Student: The target is thioredoxin: MATVELTKENFEETLTGSDIVLIDFWAAWCGPCRMFGPVYEQAAQRHPGIVFGKVDTEAQPELAAAFRISSIPTLMAVRERTVLYAQPGALPPQALEELIAEIRSVDMGDLRRRAAEGAAEQG

The starting nanobody, numbered sequentially along its chain, is: EVQLVESGGGLVQPGGSLTLSCAASGSTSGILRMAWYRQAPGKKRELVAGILFAGPTKYMDSVKGRFTISRDNAKNSVYLQMNSLRAEDTAVYYCAALQFSGSGRSEYWGQGTLVTVSS

A model of the two together, with the target as the first chain:
């Protein structure tokens, strides 16, 4: 399988060990989640440099609560531990590919620079 | 559906400044990027500047150092501060939003605001 089960035990290590991590918050009772699963899995096969994580919200309620997940499916994109996208709802295959392209194009240097400026002003 | 309303266009002399504003309303969740495009008579529409929800920006080369894009996420608004304006900046400026949802990838466009740089 190209996707990775994320649990409270491996979550932090996964986010710190990878440049880009996508996360599908799902549950087996959720029809739209089941329809999205194959789309997500196929994208994972096309993008071996990106971690495609899955959080079963029934098995991992603490993770779902920590990210304030109030509806499923929810798709989240994290790059360098920064959440760049977090929205309820599944994406069609072409939209998921286009989202991935947008996430890859982000100038992370600019984001790091602004974070440093904010910290200095607070201090 | 997302509606975009631009304002701030007008006539200005070379070297002058203008600030463009764009407010998004409607179903605005899932908007990843907002951007300004421009189209001069007889030319293709081109990206001027873009900004993501999380803050990263992008500029076309000819406006770097003169234009600044900023975003107020609480107001669902984006701004373009245009300084040191030149005649070649004359165009209709359009606000655009890129949204991802269960309906797929959607682009929304404003009606445009005219900027004329003329002595």
């Amino acid at each position: 399988m190209a996707t990775v089960e994320l649990t409270k035990e491996n979550f932090e290590e996964t986010l710190t060990g990878s440049d880009i991590v996508l996360i599908d918050f799902w549950a087996a009772w959720c029809g739209p989640c089941r329809m999205f699963g194959p789309v997500y899995e196929q994208a994972a096969q096309r993008h071996p440099g990106i971690v495609f994580g899955k959080v079963d919200t029934e098995a991992q309620p603490e993770l779902a609560a920590a990210f304030r997940i109030s509806s499923i499916p929810t798709l989240m994109a994290v790059r360098e531990r920064t959440v760049l996208y977090a929205q309820p709802g599944a994406l069609p295959p072409q939209a998921l590919e286009e989202l991935i392209a947008e996430i890859r194009s982000v100038d992370m240097g600019d984001l790091r620079r602004r974070a440093a400026e904010g910290a200095a002003e607070q201090g | 559906e997302v509606q975009l309303v631009e304002s701030g266009g007008g006539l200005v002399q070379p070297g002058g400044s203008l600030t463009l504003s764009c407010a998004a309303s409607g179903s605005t969740s899932g908007i990843l990027r907002m951007a300004w495009y421009r189209q001069a008579p007889g030319k293709k529409r081109e990206l001027v500047a873009g900004i993501l929800f999380a803050g990263p920006t992008k500029y076309m080369d000819s406006v770097k150092g003169r234009f600044t894009i900023s975003r107020d996420n609480a107001k669902n608004s984006v701004y373009l501060q245009m300084n040191s304006l030149r005649a070649e900046d004359t165009a209709v400026y359009y606000c655009a939003a890129l949204q991802f949802s269960g309906s797929g990838r959607s682009e929304y466009w404003g009606q445009g605001t005219l900027v004329t740089v003329s002595s």

None of these binders has been made or tested; all structures and outcomes are predictions.

The first round is F100L. The binder's Phe100 touches target Tyr85, Leu91, Ala95, Glu98, Leu99 and Glu102, with a backbone hydrogen bond to Tyr85. True or false: the variant and its parent are predicted to bind about equally?

Tutor: True, and the parent stays. Leu100 loses target Tyr85 and Glu102 but keeps the rest, while binder Leu32 gains target Leu99. Leucine apparently covers enough of this largely nonpolar patch.

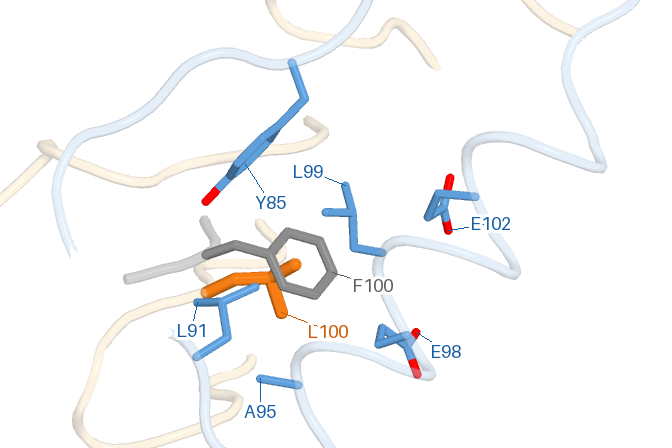
F100L is shown with the old side chain gray, the new one orange and target residues, including Tyr85, Leu91 and Leu99, blue. Here and below, any dashes link polar atoms that lie close in one sampled model; the text goes by what most predictions agree on, which may be fewer bonds.

Student: Binder Leu32 rests against target Glu102, and Gly55's backbone hydrogen-bonds to target Arg114. Is L32D with G55I expected to increase affinity?

Tutor: No, a decrease is expected, and no reliable binding arrangement emerges. Aspartate might repel Glu102, or isoleucine might strain the glycine's loop.

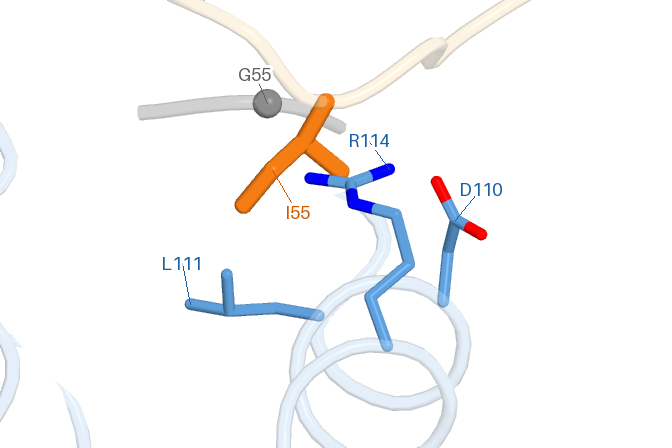
G55I is overlaid on the parent's pose near target Asp110, Leu111 and Arg114.

Student: Next come T57V and G102L. Thr57's backbone hydrogen-bonds to target Asp110, and binder Gly102 grazes target Ala90 and Pro92. Agree or disagree: predicted binding improves?

Tutor: Disagree; it worsens. The variant's placement is uncertain, so contacts cannot tell us which mutation is responsible.

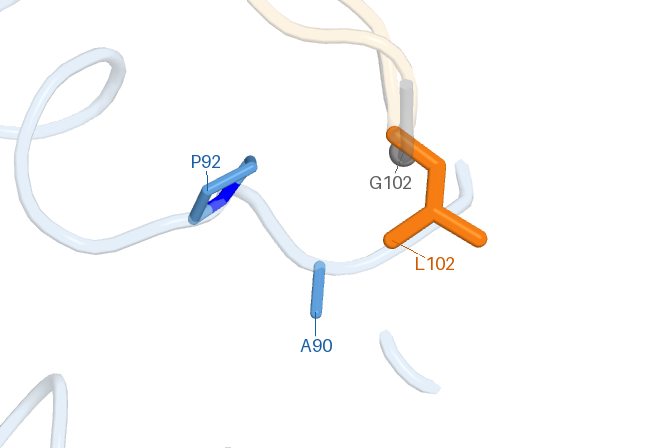
G102L is shown beside target Ala90 and Pro92.

Student: S29D and L32V change Ser29, which brushes target Gln87, and Leu32, against target Glu102. True or false: modelled binding stays about the same?

Tutor: False; it is weaker, with no dependable geometry. The shorter valine may reach the target less well, though the added charge could also matter.

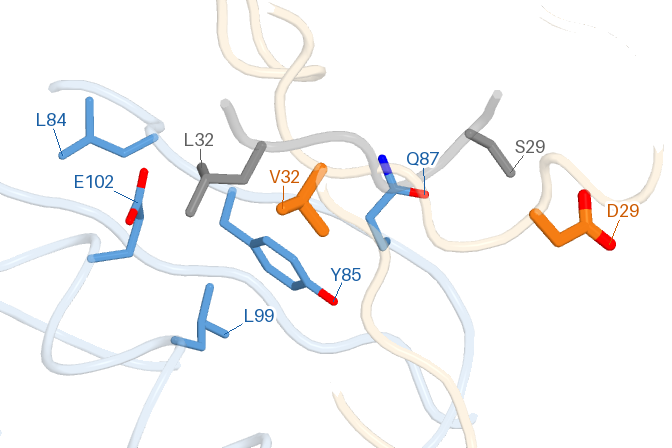
L32V and S29D appear with target Tyr85, Gln87 and Glu102.

Student: Binder Ser101 lightly touches target Ala90, Leu91 and Pro92. Is S101I expected to raise affinity?

Tutor: No, it is expected to lower it. The new contacts are unclear, but a branched side chain may fit poorly beside this target loop.

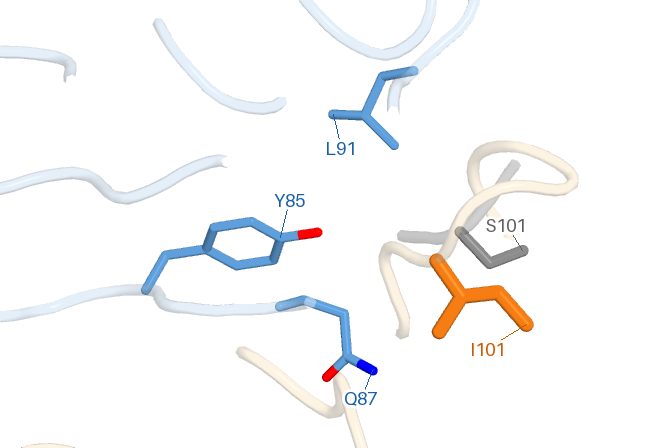
S101I is shown with target Tyr85, Gln87 and Leu91.

Student: L32Y and F100W enlarge Leu32, beside target Glu102, and Phe100, in the patch around target Leu91 and Leu99. Agree or disagree: this is a better predicted binder?

Tutor: Disagree; it is worse, and cannot be placed reliably. Tryptophan may be too large, or tyrosine's hydroxyl may be costly to bury.

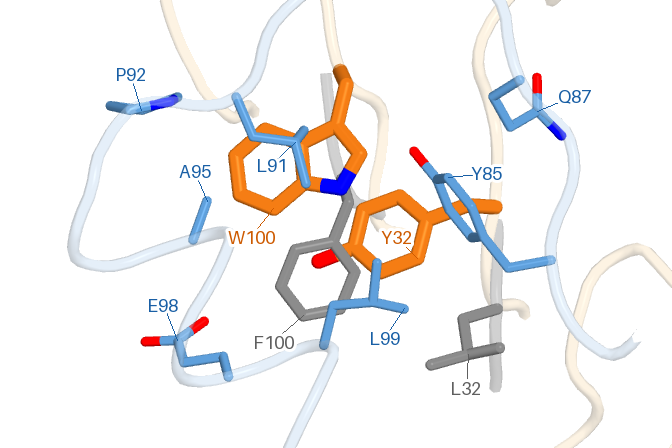
F100W and L32Y appear with target Tyr85, Leu91, Ala95 and Leu99.

Student: L32F alone replaces that same leucine against target Glu102. True or false: predicted binding roughly matches the parent's?

Tutor: False; it is far better, and this variant becomes the parent. Phe32 keeps target Glu102 and adds Tyr85, Leu99 and Ile103. Its ring probably fills a nonpolar space between strand and helix that leucine only partly occupies.

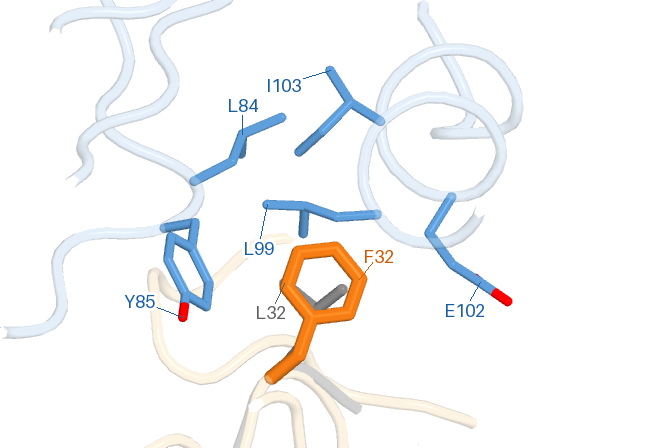
L32F is shown among target Tyr85, Leu99, Glu102 and Ile103.

Student: Binder Ala54 lies against target Leu84, and Gly102 skims target Ala90 and Pro92. Is A54L with G102V expected to increase affinity?

Tutor: No, a large decrease is expected. Leu54 contacts target Val83 instead, while Val102 still only skims the same pair. The extra bulk may disturb the fit at either site.

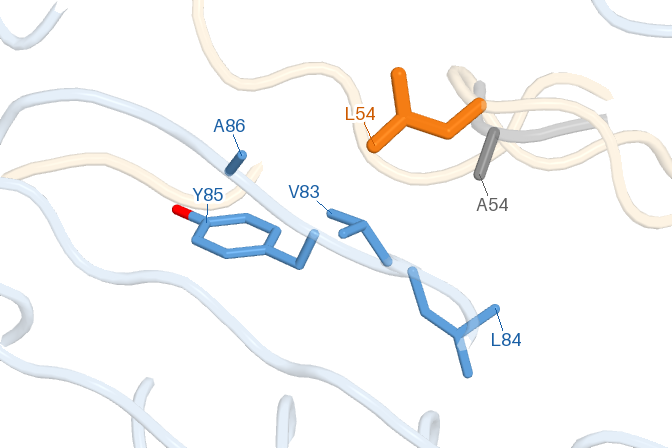
A54L appears beside target Val83, Leu84 and Tyr85.

Student: S101Y replaces the serine that brushes target Ala90, Leu91 and Pro92. Agree or disagree: modelled binding improves?

Tutor: Disagree; it is far worse, with no trustworthy arrangement. As with isoleucine, this suggests there is little room here.

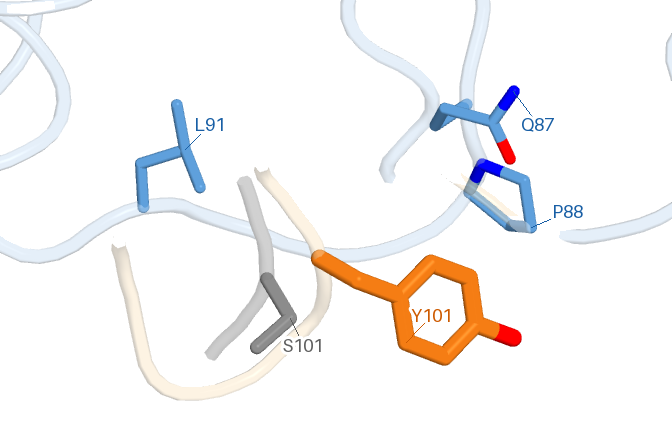
S101Y is shown with target Gln87, Pro88 and Leu91.

Student: Now P56I and G102P. In this parent, Pro56 contacts target Leu84, and Gly102 grazes target Ala90 and Pro92. True or false: computed binding is about equal?

Tutor: False; it is better, and both mutations enter the parent. Ile56 meets target Val106, Met108 and Leu111, while Pro102 meets target Gly89. Isoleucine plausibly suits that hydrophobic cluster, but this round cannot divide the credit.

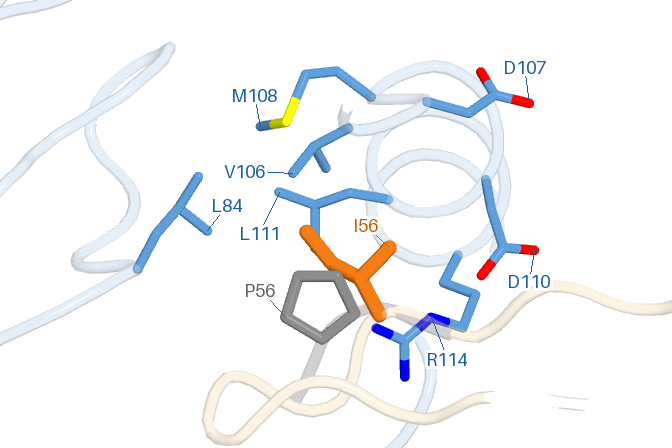
P56I appears with target Leu84, Val106, Met108 and Leu111.

Student: Ile56 sits on that cluster, and Phe100 still occupies its patch around target Leu91 and Leu99. Is I56Y with F100Y expected to strengthen binding?

Tutor: No, much weaker binding is expected, and the geometry is uncertain. Either nonpolar site might resist a hydroxyl, and a ring at 56 could also be too bulky.

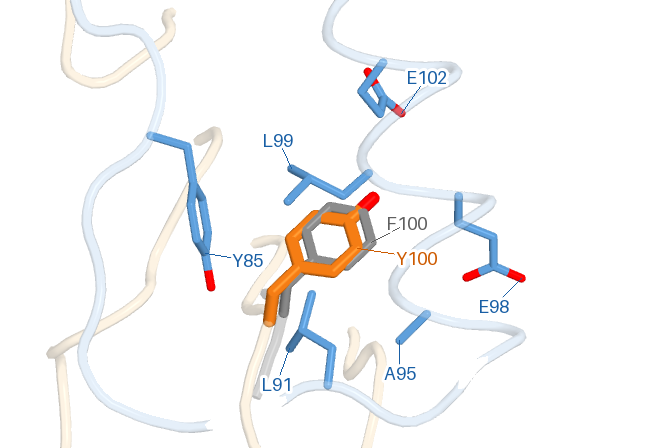
F100Y is shown among target Tyr85, Leu91, Glu98 and Leu99.

Student: F53R changes a residue with no consistent target contact, and P102G removes the proline touching target Gly89. Agree or disagree: the variant is predicted to bind better?

Tutor: Agree, and it becomes the parent. Arg53 finds no lasting partner either, and Gly102 only brushes target Ala90, Leu91 and Pro92. These contacts do not explain the gain.

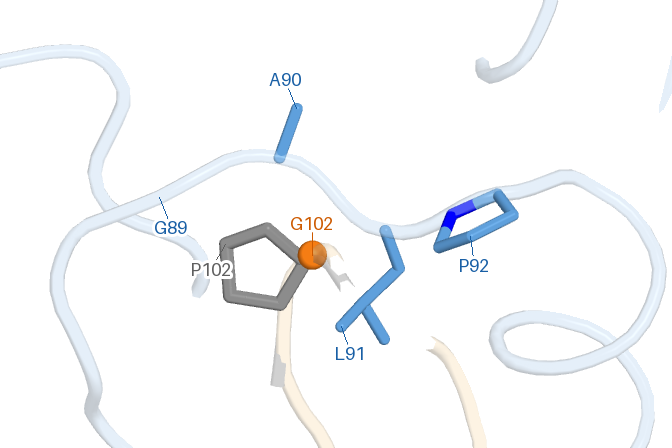
P102G appears beside target Gly89, Ala90, Leu91 and Pro92.

Student: Consider F32L with A54P. Phe32 now contacts target Leu84, Leu99, Glu102 and Ile103, while Ala54 grazes target Thr82, Val83 and Leu84. True or false: predicted binding is about unchanged?

Tutor: False; it is worse. Pro54 settles against Thr82 and Leu84, and Leu32 touches target Tyr85, Leu99 and Glu102 but misses Leu84 and Ile103. Given L32F's earlier result, losing the ring is the likely cost; proline's effect is unresolved.

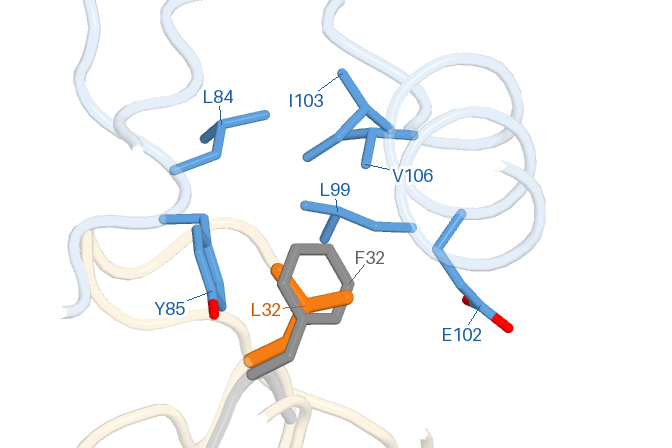
F32L is shown with target Leu84, Leu99, Glu102 and Ile103.

Student: Ala54 only skims that target strand, as Ser101 does target Ala90, Leu91 and Pro92. Is A54M with S101L expected to increase affinity?

Tutor: No, a large drop is expected. Met54 presses on target Leu84, Leu101 gains no firmer contact, and binder Ile56 loses target Met108. The larger side chains may shift how the binder sits.

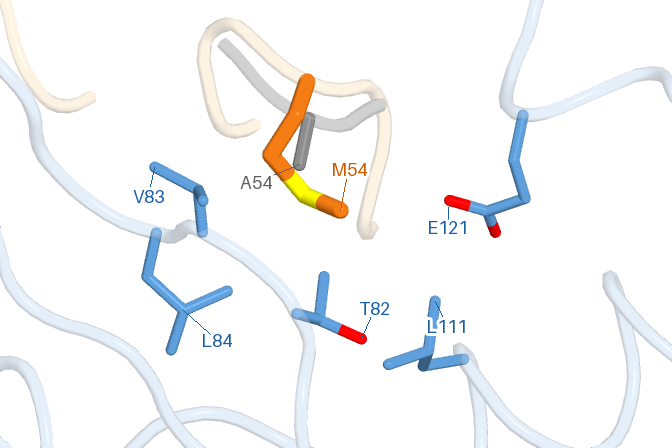
A54M appears near target Thr82, Val83 and Leu84.

Student: S29T and F100Y alter Ser29, which brushes target Gln87, and Phe100, with its usual patch and backbone hydrogen bond to target Tyr85. Agree or disagree: modelled binding improves?

Tutor: Disagree; it is far worse. Thr29 still just brushes Gln87. Tyr100 hydrogen-bonds to target Glu98's backbone, but loses the Tyr85 bond and its contacts with target Leu91 and Glu102. Binder Arg105 gains a salt bridge to Glu102, while Phe32 loses target Leu84. The hydroxyl may pull the ring out of place, although S29T could contribute.

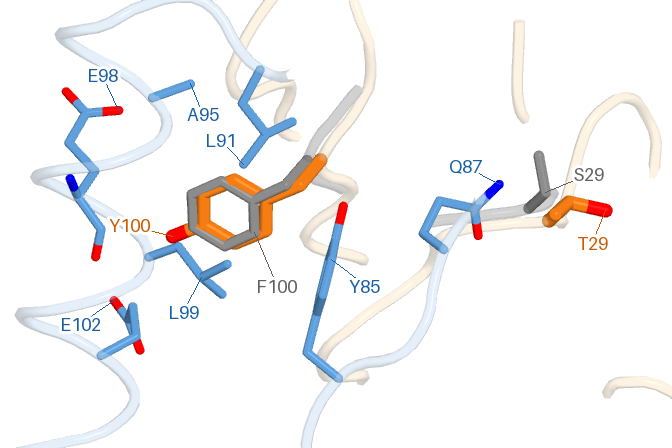
F100Y and S29T are shown with target Tyr85, Gln87, Leu91 and Glu98.

Student: Which design comes out best overall?

Tutor: The one carrying L32F, F53R and P56I, which has a confidently modelled interface and is predicted to bind far better than the start: EVQLVESGGGLVQPGGSLTLSCAASGSTSGIFRMAWYRQAPGKKRELVAGILRAGITKYMDSVKGRFTISRDNAKNSVYLQMNSLRAEDTAVYYCAALQFSGSGRSEYWGQGTLVTVSS

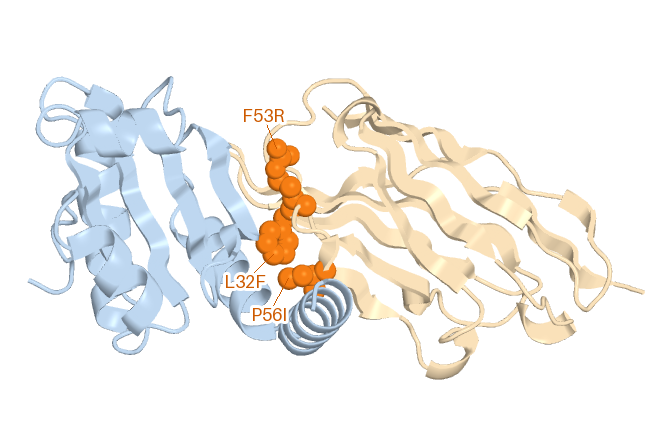
The final complex shows the target in pale blue and the binder in pale orange, with Phe32, Arg53 and Ile56 as orange spheres.

Student: What does this target want from a binder?

Tutor: The predictions favor well-fitted hydrophobic side chains at three binder positions. Phe32, against target Leu84, Leu99, Glu102 and Ile103, has the clearest support. Phe100 covers the patch around target Tyr85, Leu91 and Ala95, although leucine does about as well in the starting design. Ile56 covers target Val106, Met108 and Leu111, though its benefit is never isolated.

Around these, binder Arg33 forms a salt bridge with target Glu102, and the backbones of binder Gly30 and Gly55 hydrogen-bond to target Gln87 and Arg114, respectively.

The predictions also favor keeping binder position 101 small. More tentatively, since these mutations come in pairs, they favor alanine at 54 and glycine at 102, and avoiding tyrosine at 32, 56 or 100, tryptophan at 100, and aspartate or valine at 32.